Designing a nanobody against MazF

The target is a protein from the archaeal family Methanosarcinaceae, annotated as the toxin MazF of a MazE/MazF pair. The site of interest spans several strands and their neighbouring loops, mixing hydrophobic side chains with polar and positively charged ones.

Target sequence: MVHKGNIVIIPFPFTDNNNTKLRPAIAVSDQMRQDVILCQVTFRKPADNCAVWFSDSDLSEGALRQGSWIRVNKIFTMDSSNILKIIGTVHIKKQKEIQDKLLKLFL

Starting nanobody: QVQLVESGGGLVQAGGSLRLSCAASGSISSIPFMGWYRQAPGKERELVAAIDSDQTTRYYADSVKGRFTISRDNAKNTVYLQMNSLKPEDTAVYYCAAEEYPPFGDYWGQGTQVTVSS

This is the structural model for those sequences.
Amino acid sequence: MVHKGNIVIIPFPFTDNNNTKLRPAIAVSDQMRQDVILCQVTFRKPADNCAVWFSDSDLSEGALRQGSWIRVNKIFTMDSSNILKIIGTVHIKKQKEIQDKLLKLFL
Amino acid sequence: QVQLVESGGGLVQAGGSLRLSCAASGSISSIPFMGWYRQAPGKERELVAAIDSDQTTRYYADSVKGRFTISRDNAKNTVYLQMNSLKPEDTAVYYCAAEEYPPFGDYWGQGTQVTVSS
């Protein structure tokens, strides 16, 4: 069962030509039946200002070897069966920061 | 660092089988995902199959499900791709990869050619 704040590994296509790669993402919703809402995670700072930084100190579970960016504007729904592994969880304070930035996109 | 060497490629008729091997120069037991990618001429490299460190999670591209099987022998530091019911569209250079998240980038072998004749 996937929960808000879980960091996951997914097969994520770059293009419509089946150029799939394993990528990290973060759950921004709890699981809704089989669906979960995710945001992309990247290692490089995006050029936009729609990203939240996080590092190992932001985790309540798991470990990171490098800090990363949560792109709240790169949001998508995925069937939970496509989630390969849960590798960590961000703590509640970081979850709130992500939620606030995500909500700001609509206000 | 881990060095990866692929073997087992070759020419095979459609409907045939090949088994690819990927020998690693060091321990792979802690590498979260090992995988196989392929690159056909004029196309971008695509993920074909992946297997995690404890061998409980496997991924297959839709185009190969039911035909290809990935396996991992951590004691031998080797990853395998069994390819059955091969089709001409499976023709590509196949690359073994070790995928760590985060912070390391991927480690790649030099590739092995698979050619499926009609």
């Amino acid at each position: 069962m996937v929960h808000k704040g879980n960091i996951v590994i997914i097969p994520f296509p770059f293009t419509d030509n089946n150029n799939t790669k394993l990528r990290p993402a973060i759950a921004v919703s709890d699981q809704m039946r089989q669906d979960v809402i995710l945001c992309q995670v990247t290692f490089r700072k995006p050029a936009d200002n729609c990203a939240v930084w996080f590092s190992d100190s932001d985790l309540s579970e798991g470990a990171l070897r490098q800090g990363s960016w949560i792109r709240v504007n790169k949001i998508f729904t995925m069937d939970s069966s496509n989630i390969l592994k849960i590798i960590g969880t961000v703590h509640i304070k970081k979850q709130k920061e992500i939620q606030d930035k995500l909500l700001k996109l609509f206000l | 660092q881990v060095q990866l060497v692929e073997s087992g490629g070759g020419l095979v008729q459609a409907g045939g089988s090949l088994r690819l091997s990927c020998a690693a120069s060091g321990s792979i037991s802690s590498i979260p995902f090992m995988g196989w990618y392929r690159q056909a001429p004029g196309k971008e490299r695509e993920l074909v199959a992946a297997i995690d460190s404890d061998q409980t999670t496997r991924y297959y591209a839709d185009s190969v499900k039911g035909r290809f099987t990935i396996s991992r022998d951590n004691a031998k530091n080797t990853v395998y791709l069994q390819m059955n019911s091969l089709k001409p569209e499976d023709t590509a250079v196949y690359y073994c990869a070790a995928e760590e998240y985060p912070p390391f980038g991927d480690y790649w072998g030099q590739g092995t050619q698979v050619t499926v004749s009609s």

Residues are numbered sequentially along each chain, without an antibody numbering scheme. All structures and binding effects here are computed rather than measured, so they could be mistaken.

The nanobody starts as the current lead, and every replacement is made in it. Its CDR1 and CDR2 loops sit by the target's Leu84 and Lys85, its framework meets Thr20 and Leu22, and CDR3 reaches toward Phe43, Arg65 and Ile87.

The first mutant combines F33V, G105E and D106E, and its predicted interaction gains strength over the starting design. In CDR1, Phe33 lies against the target's Leu22, Leu84 and Lys85; the smaller Val33 touches Ile9 and Leu84. The shrinkage may let the surfaces settle closer, since the binder's Pro32 now reaches Ile87 and its Ala50 reaches Leu22 and Leu84. In CDR3, Glu105 forms a salt bridge to the target's Arg65 where glycine had no steady contact, while Glu106 only grazes Leu22. The credit cannot be divided, and all three replacements go into the current lead.

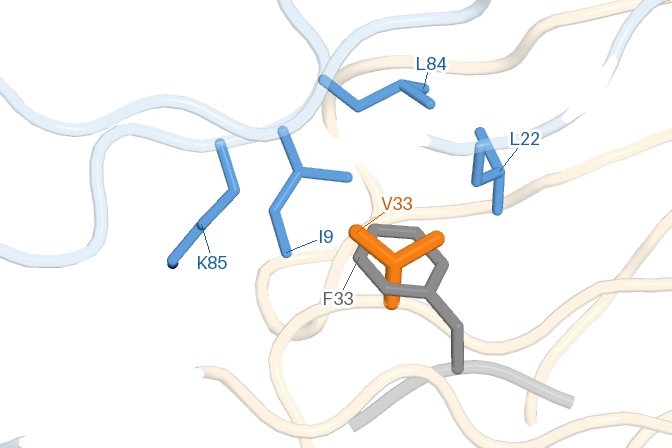
F33V beside the target's Ile9, Leu22, Leu84 and Lys85, with the old side chain gray, the new one orange and target residues blue. Dashes in these pictures mark polar contacts in a single prediction; the text counts only contacts that most of the models share.

With D52T, the complex is predicted to be much looser than with the current lead. Asp52 in CDR2 only brushes the target's Leu84 and Lys85, and the threonine mutant cannot be placed reliably. So light a contact does not explain the loss. Asp52 does pair with Lys85 in the starting design, so its negative charge may still help, or it may support the loop's shape.

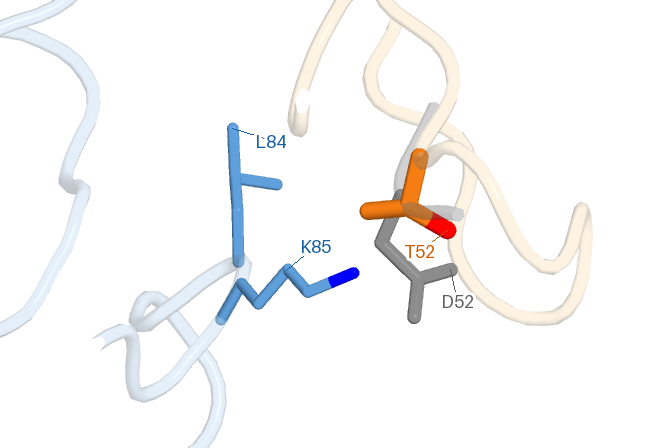
D52T with the target's Leu84 and Lys85.

The predicted consequence of Y59V is greatly weakened binding. Tyr59, also in CDR2, rests on the target's Pro11, and with valine no dependable binding arrangement emerges. Aromatic rings stack well against proline, and valine, though hydrophobic, probably lacks the reach and flat face to stand in.

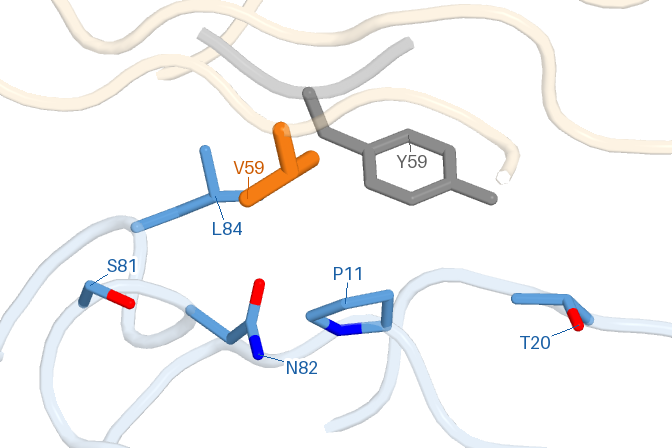
Y59V near the target's Pro11, Thr20 and Leu84.

The mutant carrying Y59N and Y101N loses much of the current lead's predicted strength. The binder's Tyr59 covers Pro11, and Tyr101 in CDR3 leans on Ile87. Small, polar asparagines are unlikely to cover either nonpolar surface, and the model finds no convincing complex.

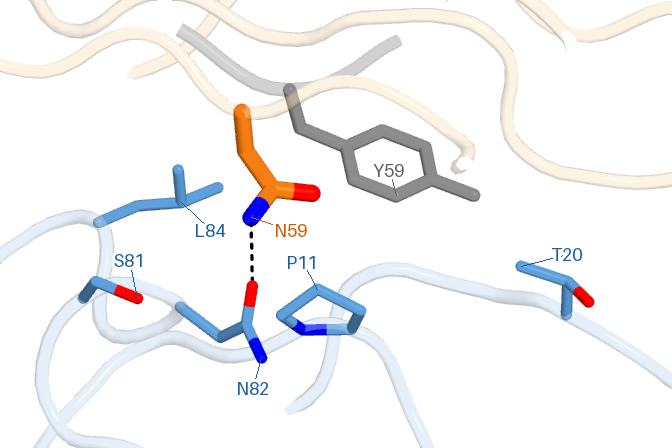
Y59N near the target's Pro11, Thr20 and Leu84.

Pairing A50V with Y59I likely gives a far looser complex, again with no trustworthy placement. Ala50 in CDR2 nestles against the target's Leu22 and Leu84, where valine may be too bulky. Isoleucine at 59 keeps a greasy side chain for Pro11 but gives up the ring. Either could be responsible.

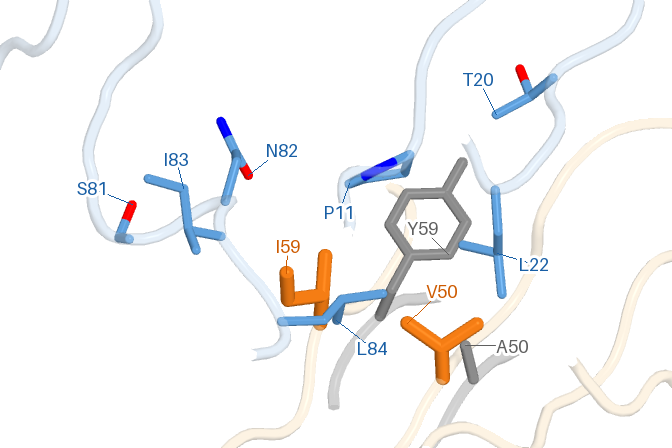
Y59I and A50V with the target's Pro11, Leu22 and Leu84.

For E99Y, the predicted result is preserved binding. Glu99 in CDR3 lies against the target's Leu22, and tyrosine keeps that contact while adding Ile9. A ring looks well suited to these hydrophobic neighbours, yet the added packing brings no clear benefit, and the current lead keeps its glutamate.

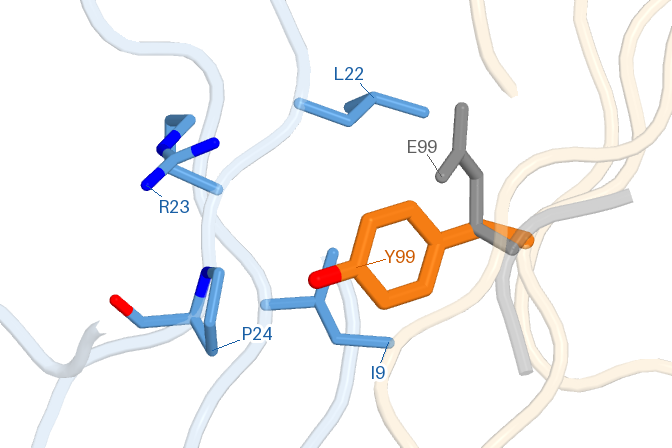
E99Y with the target's Ile9, Leu22 and Pro24.

With P32V, A50F and F104N together, the modelled interaction loses a great deal of strength. In the current lead, Pro32 touches the target's Ile87, Ala50 its Leu22 and Leu84, and Phe104 its Phe43. The mutant has no reliable bound structure, but plausibly it relaxes CDR1, crowds the leucines and gives up an aromatic pairing.

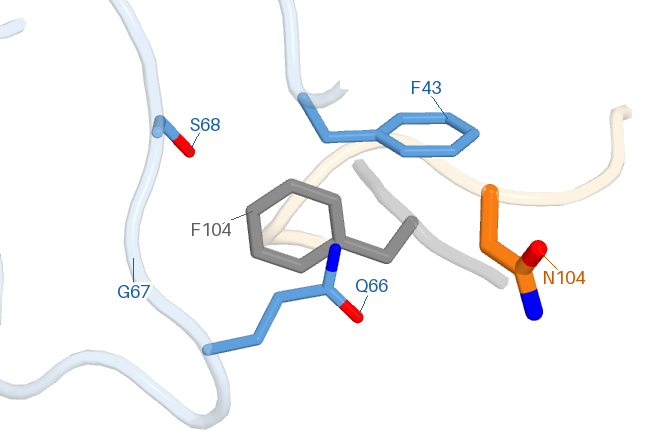
F104N near the target's Phe43, Gln66 and Ser68.

The complex bearing R58L, Y59K and Y107W is expected to be much looser, and its geometry is uncertain. The binder's Arg58 and Tyr107 make only glancing contact with Leu84 and Arg65, respectively. Trading the ring on Pro11 for a flexible, charged lysine is the likeliest cause, though it is not tested alone.

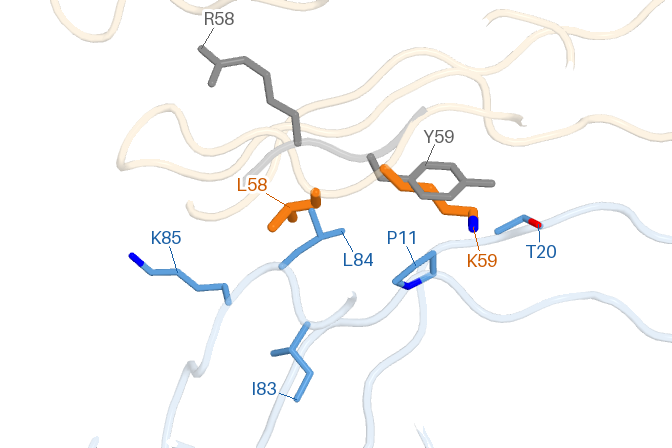
Y59K and R58L, laid onto the earlier design's pose, near the target's Pro11, Leu84 and Lys85.

Combining D52G, Y59S and E99D leads to sharply weakened predicted binding, with no settled pose. All three side chains get shorter, which would remove the charge near the target's Lys85, uncover Pro11 and pull back from Leu22. Positions 52 and 59 have each proved sensitive alone, so little can be concluded about Asp99.

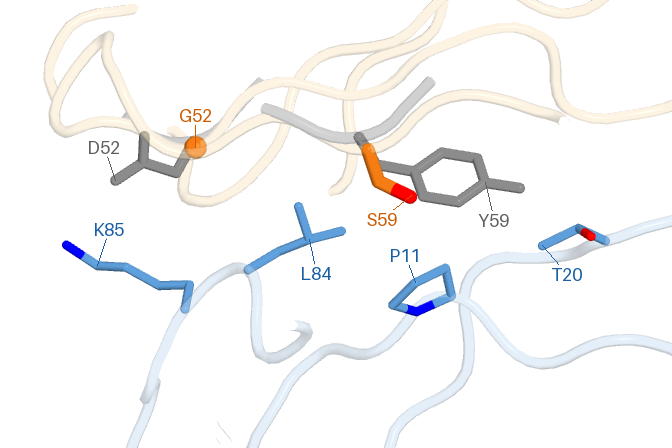
Y59S and D52G near the target's Pro11, Leu84 and Lys85.

The A50Q and Y107D mutant falls far below the current lead in predicted strength and cannot be docked with confidence. Glutamine would push a longer, polar group into alanine's place against the target's Leu22 and Leu84. Since Tyr107 merely skims Arg65, crowding at 50 seems the better explanation, although every larger residue tried there comes with other replacements.

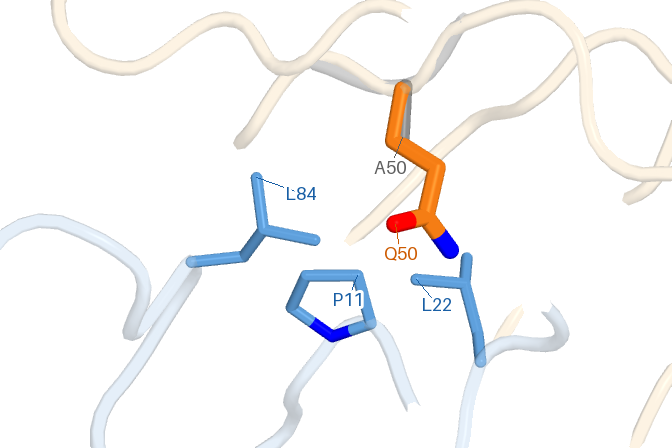
A50Q, laid onto the earlier design's pose, with the target's Pro11, Leu22 and Leu84.

With P102T and Y107R, both in CDR3, the complex is predicted to be much tighter. Pro102 sits on the target's Leu64, whereas Thr102 only brushes Phe43, Arg65 and Gln66. Arg107 has no steady contact, losing tyrosine's faint touch on Arg65. The gains appear next door: the binder's Tyr101 adds packing on Phe43 and a backbone hydrogen bond to Gln66, while Glu99 shifts from Leu22 to Ile9. Removing the rigid proline may free the loop to seat Tyr101 better, though neither replacement is isolated. Both join the current lead.

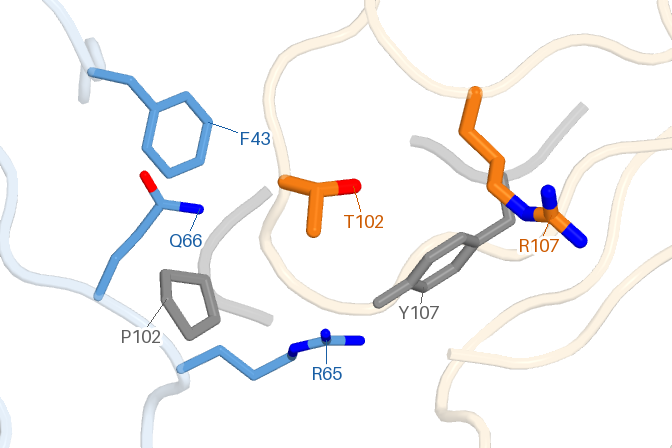
P102T and Y107R, with the old binder laid onto the new pose, by the target's Phe43, Arg65 and Gln66.

The predicted effect of T57K is strengthened binding. Both threonine and lysine at this CDR2 position lie against the target's Leu84, while the binder's Ala50 loses its contact with that leucine. Lysine's long carbon chain may cover it well while keeping the charge in water, but the contacts do not really explain the gain. Lys57 is carried forward.

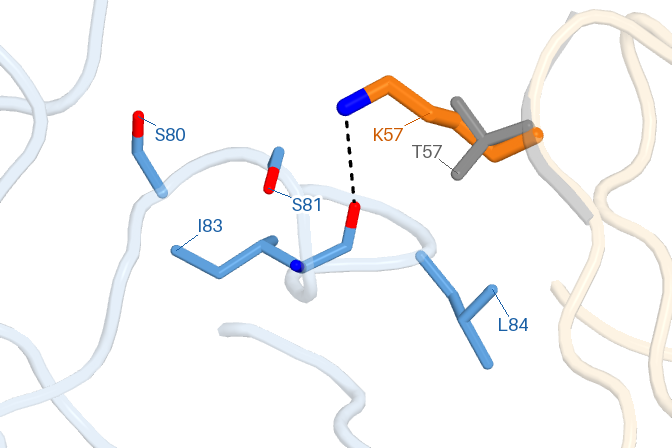
T57K with the target's Ser80, Ser81, Ile83 and Leu84.

The mutant with P32D, V33F and T102S makes a far weaker predicted interaction than the current lead. Asp32 forms a salt bridge to the target's Lys85 but gives up Ile87, and Phe33 adds Lys85 to valine's contacts. Ser102 gains packing on Leu64 and hydrogen bonds to Arg65. Meanwhile, the binder's Ser53 and Asp54 lose their hydrogen bond and salt bridge to Lys85, and Ala50 leaves Leu22. The new CDR1 contacts apparently come at the expense of a better arrangement in CDR2.

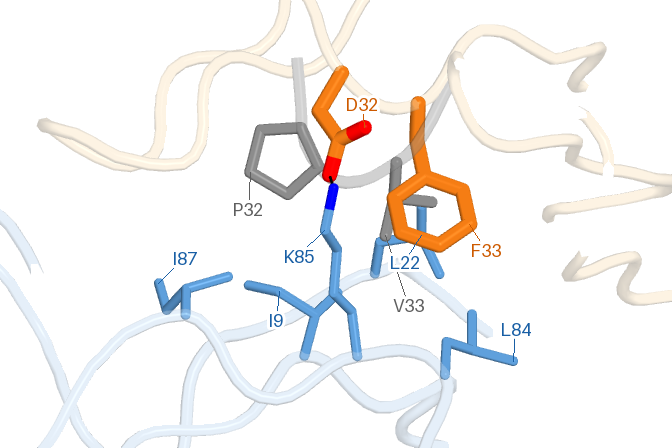
V33F and P32D with the target's Ile9, Leu22, Leu84, Lys85 and Ile87.

The binder bearing Y59D and P103H likely forms a much looser complex. Asp59 still touches the target's Pro11 and Leu84, as tyrosine does in the current lead, but a small charged group is presumably a poor cover for them. In CDR3, Pro103 rests on Phe43, while histidine only grazes Arg65 and Gln66. The binder's Pro32 and Leu47 also lose their contacts with Lys85 and Lys21, respectively.

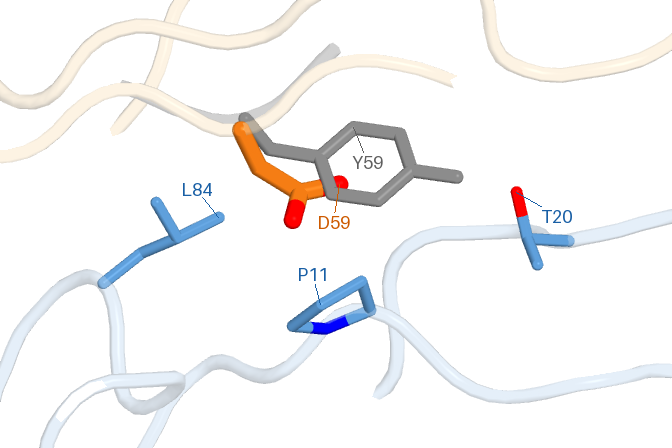
Y59D with the target's Pro11, Thr20 and Leu84.

Together, K57I, Y101S and T102I greatly weaken predicted binding. Ile57 stays on the target's Leu84, so the main change is in CDR3. Tyr101 fits among Pro24, Phe43, Leu64, Ser68 and Ile87, with hydrogen bonds to Gln66 and Ser68; serine trades all this for hydrogen bonds to Arg65. Ile102 takes over Pro24, Leu64 and Ile87 and adds Ile7, but the binder's Glu100 loses its salt bridge to Arg65. A neighbouring isoleucine seems unable to make up for the tyrosine.

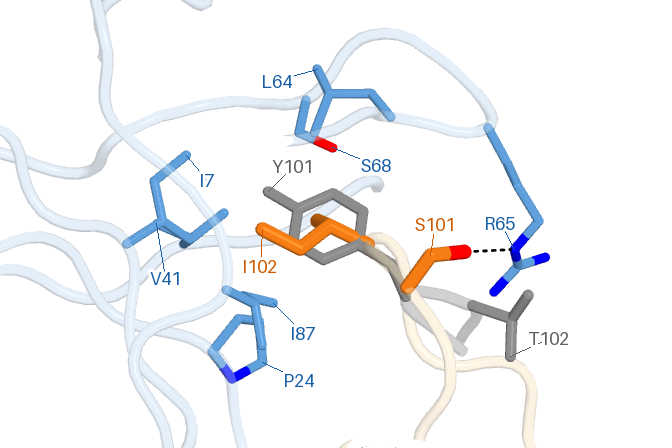
Y101S and T102I among the target's Ile7, Pro24, Leu64, Arg65, Ser68 and Ile87.

With K57W and E99Y, the predicted interaction loses much of its strength, and no credible pose remains. In the current lead, Lys57 lies on the target's Leu84 and Glu99 on Ile9. E99Y alone is neutral in an earlier lead, which casts suspicion on the bulky tryptophan, although CDR3 has changed since that comparison.

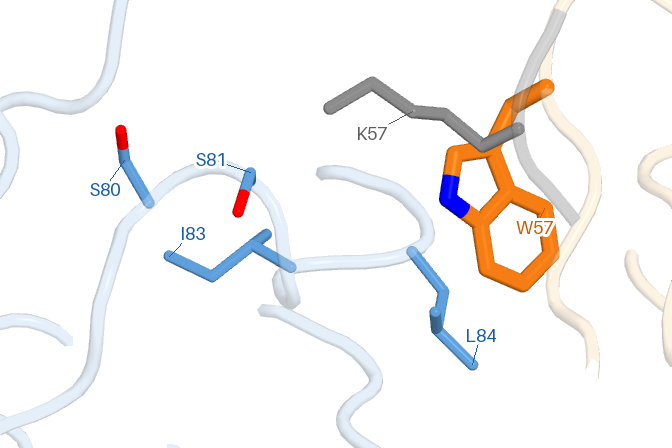
K57W with the target's Ser80, Ser81, Ile83 and Leu84.

The best design overall carries F33V, T57K, P102T, G105E, D106E and Y107R. It is predicted to bind far better than the starting nanobody, and its interface is modelled with confidence.

Final sequence: QVQLVESGGGLVQAGGSLRLSCAASGSISSIPVMGWYRQAPGKERELVAAIDSDQTKRYYADSVKGRFTISRDNAKNTVYLQMNSLKPEDTAVYYCAAEEYTPFEERWGQGTQVTVSS

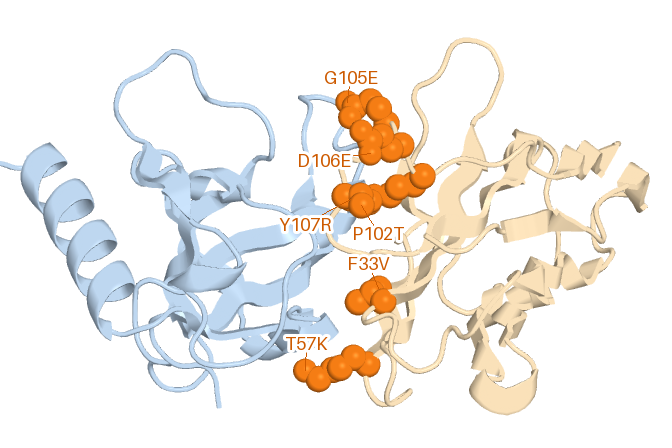
The whole final complex, with the target pale blue, the binder pale orange and the side chains that differ from the start as orange spheres.

The predictions favor a binder that covers this target's hydrophobic patches with well-sized side chains. Tyr59 belongs on the target's Pro11 and Leu84, and Tyr101 among Pro24, Phe43, Leu64 and Ile87, with Pro103 also on Phe43. Compact Val33 and Ala50 appear to suit the surface around Leu22, and Pro32 covers Ile87. Lysine is preferred to threonine at 57, and Thr102 with Arg107 to the original pair. In the framework, Tyr37 and Leu47 hydrogen bond to the target's backbone at Leu22 and Thr20.

The favored design also answers the target's positive charges, with Ser53 and Asp54 at Lys85 and Glu100 at Arg65, and it keeps Asp52 despite its light contact. The predictions argue against giving up either key tyrosine and, less firmly, against enlarging position 50, putting tryptophan at 57, or adding polar contacts that displace existing ones.